Engineer: A tyrosine on the target, a phosphohydrolase from Pogseptimavirus, lies between two helices of our starting minibinder. What are the sequences?

Target: MKKEKLAELVARGAHKGQKYGGYDYDYHLEMVVGMARFLYPESPKLGLILQGCWLHDVVEDTDLSLDDLRDMGFHHEVVKAVSLVTKDEKYVKDKHFLYLASIAQDNLAFKVKVADTMANLQQNVREGNYSGVRKYTIQLKELHEAKSQRSTHV

Starting binder: WDFVRWFREIFKELFKTAEEIKDDDDNDEDREILEIVVDLFNELPEFIEETHPSGSDEDDTEVYRVMAFVLFQVFVLFLRLIRRLRRRRRA

Predicted complex (target, then binder):
Amino acid sequence: MKKEKLAELVARGAHKGQKYGGYDYDYHLEMVVGMARFLYPESPKLGLILQGCWLHDVVEDTDLSLDDLRDMGFHHEVVKAVSLVTKDEKYVKDKHFLYLASIAQDNLAFKVKVADTMANLQQNVREGNYSGVRKYTIQLKELHEAKSQRSTHV
Amino acid sequence: WDFVRWFREIFKELFKTAEEIKDDDDNDEDREILEIVVDLFNELPEFIEETHPSGSDEDDTEVYRVMAFVLFQVFVLFLRLIRRLRRRRRA
């Protein structure tokens, strides 16, 4: 519980002044956290999932680093999940599929990314951005396909 | 009990209306909405089949919740399309 509040405060502070469409970035973060509560209400790791949701874009979109998150005392599973959902230059050519596949190999990162994808899908429906609706619907399918294949090769 | 069958029957009315829009090519936004709704409807059975929910595992419960959410988004798009068509026919 204390770490979830710390994650919220860090994310709100780091994204201050940033926008998500016509809204403050906090609007997006709150929607992602809400989606995770909807998806995983009885998870024993819900607290870690919500921390990942609050922090999911801080490395990608702000001056915070993964080392900053470690120095703040976030659990290594949360830091790993943030690392996996952060796009960077290492995903150069086939990056979309490889990016989602790497996320699907980690349970916490996967849950955070599904919540983020659903929040983005909902907002694109609200705004009538139909290319975004298609993008995030396909991404939900891709994430679940990648997860279903990770532990059982047929 | 057959929620997917009930949902398909509702969307049969949508598809009949949507084919009238395809023939009328005068409104790119209505055509784009139609393509999204058709694509989502066609992908839904495949998505269900690929995930194989059992309802007893946290992962299976998550899949059901994702599916319910996607169905709600498809329903929102459907209502938007119907509202637009009703406005055009009354004008």

Analyst: That is the target's Tyr130. All structures and outcomes here come from a prediction model, so real binding may differ.

Engineer: Take binder mutations Glu43Arg and Phe69Asp. Glu43 grazes the target's Thr137 and Lys141, while Phe69 rests on its Met35, Met118, Leu121 and Gln122.

Analyst: The calculation strongly disfavors this design and finds no reliable pose. Aspartate probably suits that greasy patch poorly, though arginine near Lys141 could also hurt.

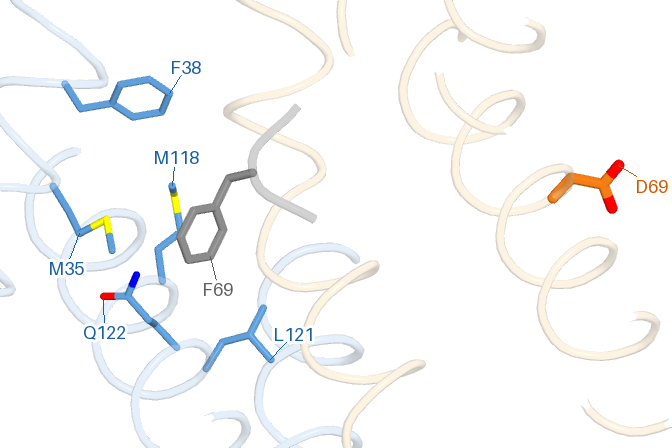
Phe69Asp overlaid on the parent's pose near target Met35, Met118 and Leu121, with the old side chain gray, the new one orange and target residues blue. In every panel, a dashed line is a polar contact in that particular model; the text counts only contacts that most of the models share.

Engineer: What about Glu62Asp with Phe69His? Glu62 touches the target's Tyr40 and hydrogen-bonds to its His144.

Analyst: The predicted effect is negative. The pose changes, Asp62 only brushes the target's Phe38 and Pro41, and His69 keeps no stable contact. Shorter reach, added polarity or both may be responsible.

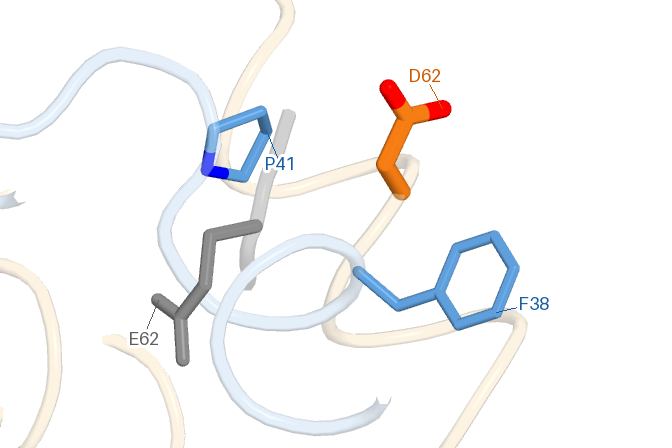
Glu62Asp near target Phe38 and Pro41, with the old binder overlaid on the new pose.

Engineer: And Asp39Glu? Asp39 forms a salt bridge with the target's Arg134.

Analyst: It is predicted to bind better and becomes the parent. Glu39 keeps the bridge and also lies against Arg134, which gains a second bridge from binder Glu35. The extra methylene likely improves the reach.

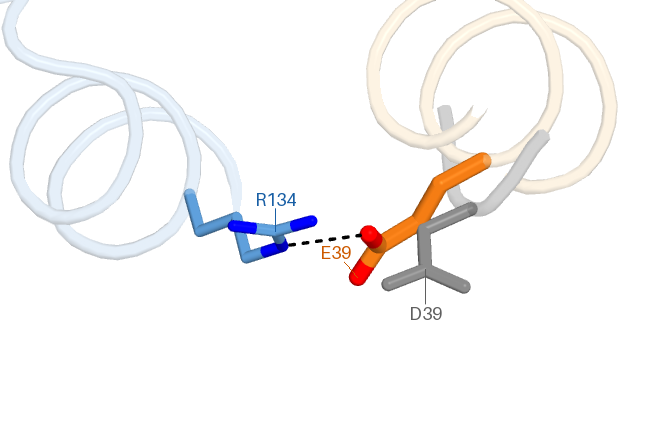
Asp39Glu beside target Arg134.

Engineer: Now Ile36Leu with Gln73Lys. Ile36 touches the target's Tyr130 and Arg134, and Gln73 its Val125.

Analyst: This scores far below the parent, with no dependable pose to inspect. Altered branching or a new charge beside a nonpolar surface could explain it.

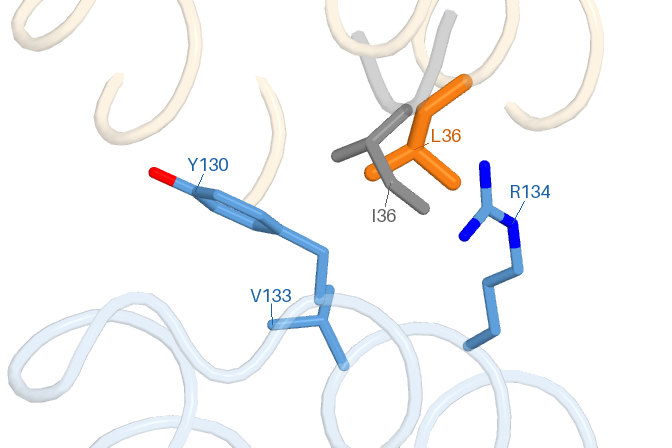
Ile36Leu overlaid on the parent's pose near target Tyr130, Val133 and Arg134.

Engineer: How about Ile33His and Thr51Tyr? Ile33 leans on the target's Tyr130, and Thr51, in a loop, on its His144.

Analyst: The calculation favors the pair, so both carry forward. His33 stays on Tyr130, while Tyr51 has no lasting contact. Binder Val37, Leu40 and Gln73 pick up the target's Tyr130, Arg134 and Leu121, respectively, although the Glu35 bridge and some packing disappear. The helices may settle better, but neither mutation can be credited alone.

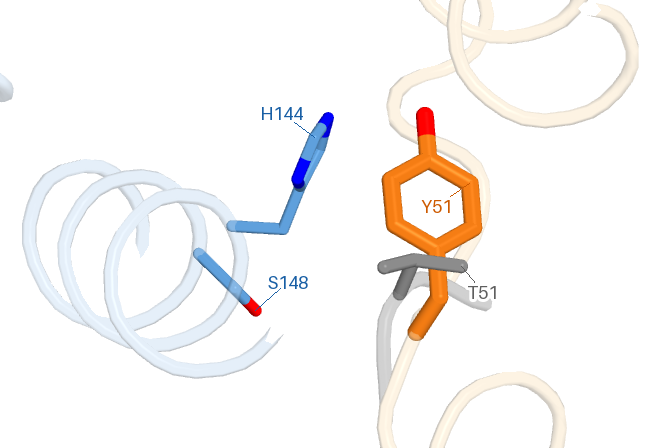
Thr51Tyr near target His144 and Ser148.

Engineer: What of Ile36Asp with Glu43Leu? Ile36 still spans the target's Tyr130 and Arg134, and Glu43 now pairs with its Lys141.

Analyst: Predicted binding is worse. Asp36 touches only Tyr130, and Leu43 trades the salt bridge for contact with the target's Ile138. Either loss might matter.

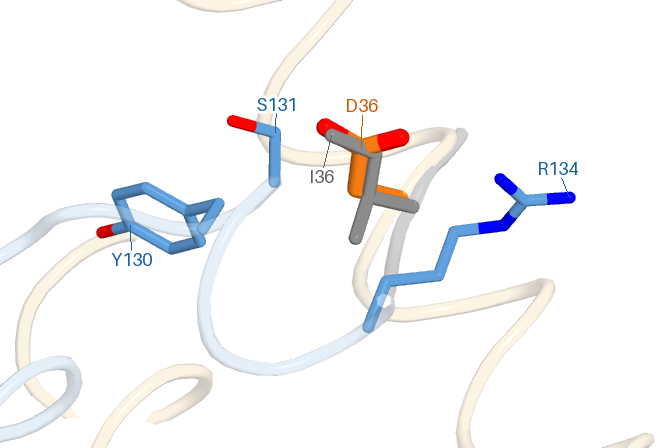
Ile36Asp near target Tyr130, Ser131 and Arg134.

Engineer: Consider Asp59Glu, where Asp59 has a salt bridge to the target's Lys147.

Analyst: It scores level with the parent, which stays. Glu59 hardly reaches Lys147, suggesting that this bridge contributes little.

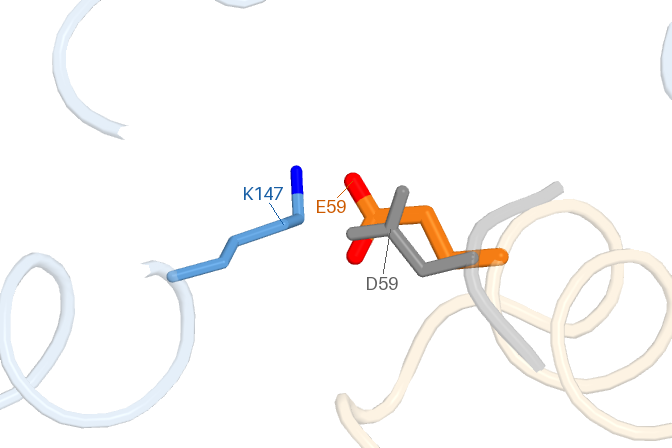
Asp59Glu near target Lys147.

Engineer: Then Val63Phe and Leu77Ile. Val63 skims the target's His144. Leu77 contacts its Val125, Tyr130 and Val133, with a backbone hydrogen bond to Tyr130.

Analyst: The predicted effect is positive, making this the parent. Phe63 packs against His144, which binder Phe47 leaves. Ile77 swaps Val133 for the target's Gly128 and keeps the rest. A ring plausibly covers histidine better than valine does, but either mutation could supply the gain.

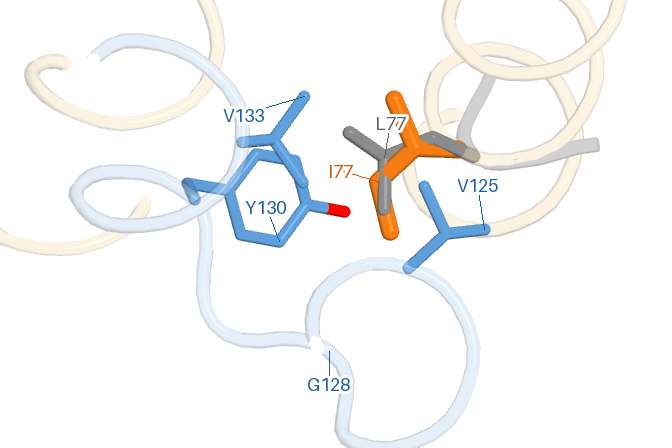
Leu77Ile among target Val125, Gly128, Tyr130 and Val133.

Engineer: What happens with Ile36Asp and Phe69Val? Both old residues have their earlier partners, Phe69 on the target patch around Met118.

Analyst: The design is disfavored by the calculation. Asp36 just grazes Arg134, and Val69 reaches only the target's Phe38 and Met118. Binder Val37 also leaves Tyr130. Two nonpolar anchors appear to weaken at once.

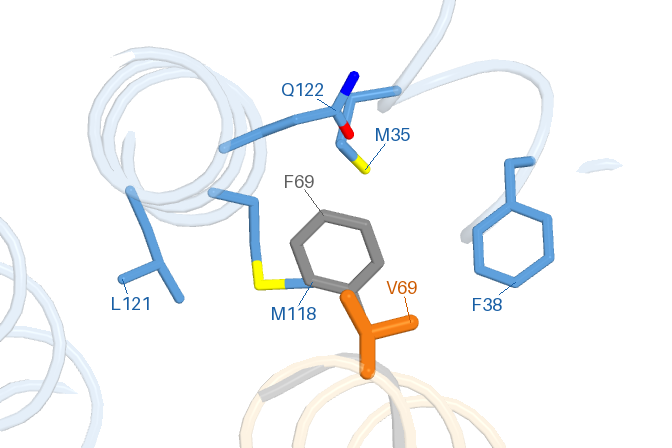
Phe69Val near target Met35, Phe38, Met118, Leu121 and Gln122.

Engineer: And Ile36Trp with Arg84Phe? Ile36 lies on the target's Tyr130 and Arg134, and Arg84 brushes Tyr130.

Analyst: It scores below the parent. Phe84 finds no steady partner. Trp36 adds the target's Val133, but binder Val37 loses Tyr130, while Glu39 loses its bridge and Leu40 its packing with Arg134. The bulky ring may crowd out its neighbors.

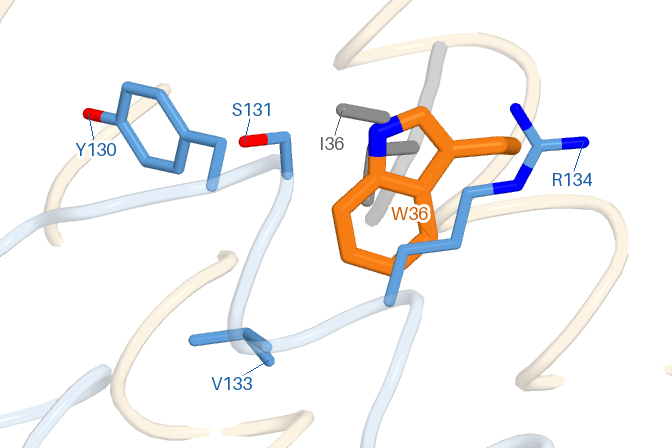
Ile36Trp beside target Tyr130, Val133 and Arg134.

Engineer: Take Phe11Leu with Glu43Leu. Phe11 has no stable target contact, and Glu43 bridges to the target's Lys141.

Analyst: The prediction barely moves, so the parent stands. Leu11 stays off the interface, Leu43 rests on the target's Ile138 and Lys141, and binder Glu50 takes over the bridge. That tolerance points to Asp36 as the likelier problem in the earlier pairing with Leu43.

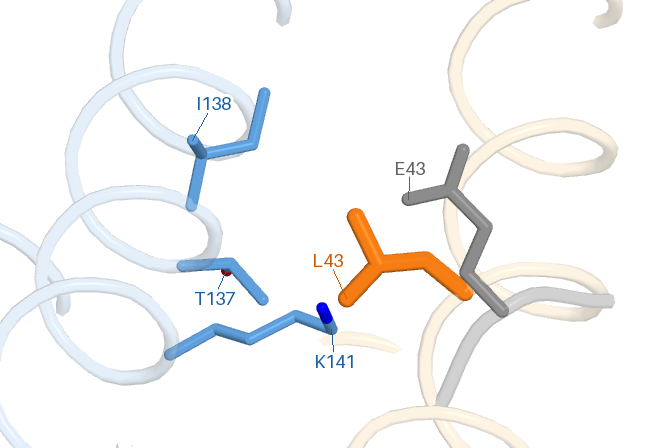
Glu43Leu near target Thr137, Ile138 and Lys141.

Engineer: What about Phe47Leu and Glu62Leu? Phe47 covers the target's Lys141 and Glu145, while Glu62 meets its Tyr40 and hydrogen-bonds to His144.

Analyst: This one is predicted to bind worse. Leu47 scarcely meets Lys141, and Leu62 sits on the target's Leu39 and Tyr40, unable to make the hydrogen bond. Losing that bond or the broad ring could account for it.

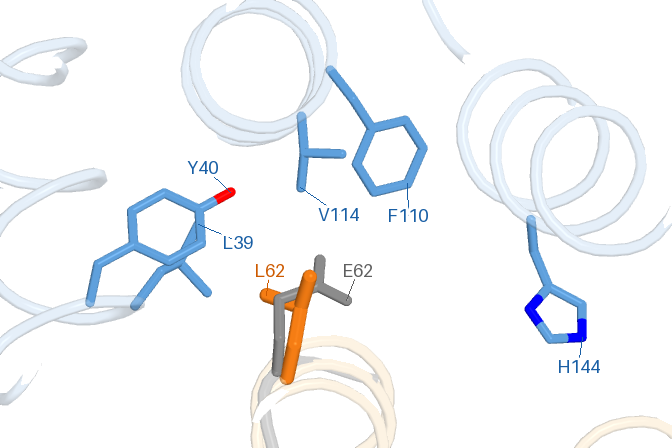
Glu62Leu near target Leu39, Tyr40 and His144.

Engineer: How do Ser54Thr and Val76Glu fare? Ser54 is in a loop without steady target contact, and Val76 touches the target's Val125.

Analyst: The predicted effect is neutral, and neither is kept. Thr54 remains free, and Glu76 still touches Val125, perhaps with its charge pointing into water.

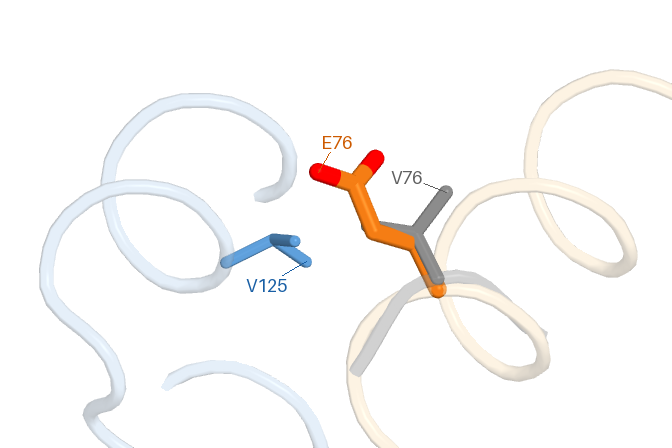
Val76Glu beside target Val125.

Engineer: And Phe47Ile with Gln73Leu? Phe47 lies over the target's Lys141 and Glu145, and Gln73 against its Leu121, Gln122 and Val125.

Analyst: The predicted effect is strongly negative. Ile47 retains only Lys141, while Leu73 keeps all of glutamine's partners. Binder Ile36 and Leu40 leave Arg134, and Val37 leaves Tyr130, despite new bridges to the target's Lys111. The second helix may shift, though the contacts don't fully explain so large a drop.

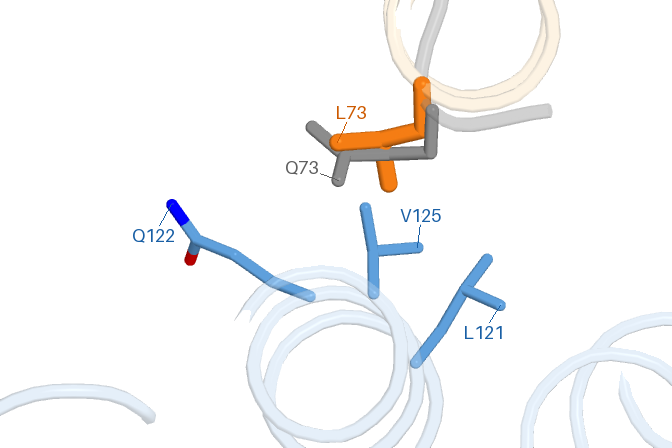
Gln73Leu beside target Leu121, Gln122 and Val125.

Engineer: What does Ser54Thr do alone, given that Ser54 has no lasting target partner?

Analyst: The calculation is essentially indifferent, and the parent stays. Thr54 makes no stable contact either, which suggests Val76Glu is also neutral by itself.

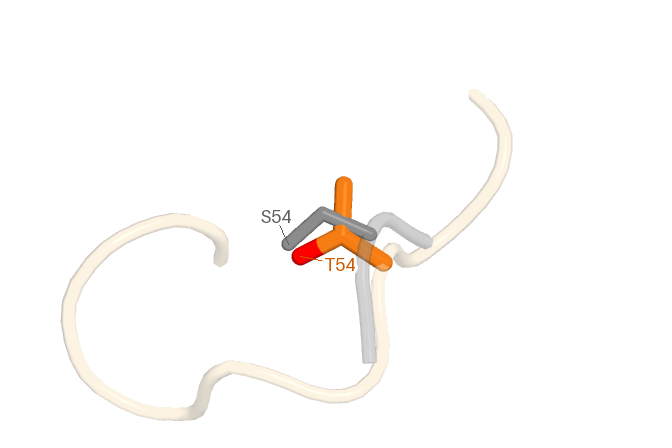
Ser54Thr, with no target residue close enough to draw.

Engineer: Which design comes out best?

Analyst: The one carrying Ile33His, Asp39Glu, Thr51Tyr, Val63Phe and Leu77Ile. It scores far above the start, with a confidently predicted interface.

Its sequence: WDFVRWFREIFKELFKTAEEIKDDDDNDEDREHLEIVVELFNELPEFIEEYHPSGSDEDDTEFYRVMAFVLFQVFVIFLRLIRRLRRRRRA

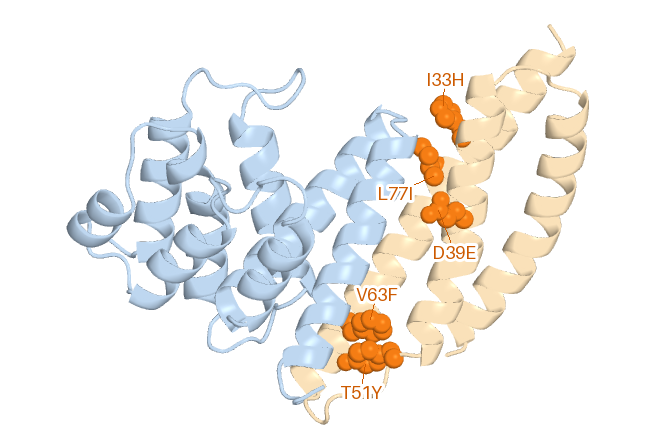
The final complex, with the target pale blue, the binder pale orange and the mutated side chains as orange spheres.

Engineer: So what does this target want from a binder?

Analyst: The predictions favor two helices sharing a largely nonpolar surface. Binder Phe69 covers the target's Met35, Met118 and Leu121, with Gln73 alongside. Binder His33, Ile36, Val37 and Ile77 surround the target's Tyr130, and glutamate at binder position 39 pairs with its Arg134, the only gain traced to a single mutation. Further along, binder Phe47 lies over the target's Lys141, while Phe63 and the hydrogen-bonding Glu62 hold its His144.

Binder positions 11, 54, 59 and 76 appear tolerant, as does leucine at 43. The predictions discourage smaller or polar side chains at 69, losing the ring at 47, shortening or neutralizing Glu62, and replacing Ile36 or Gln73, though each warning rests on paired mutations.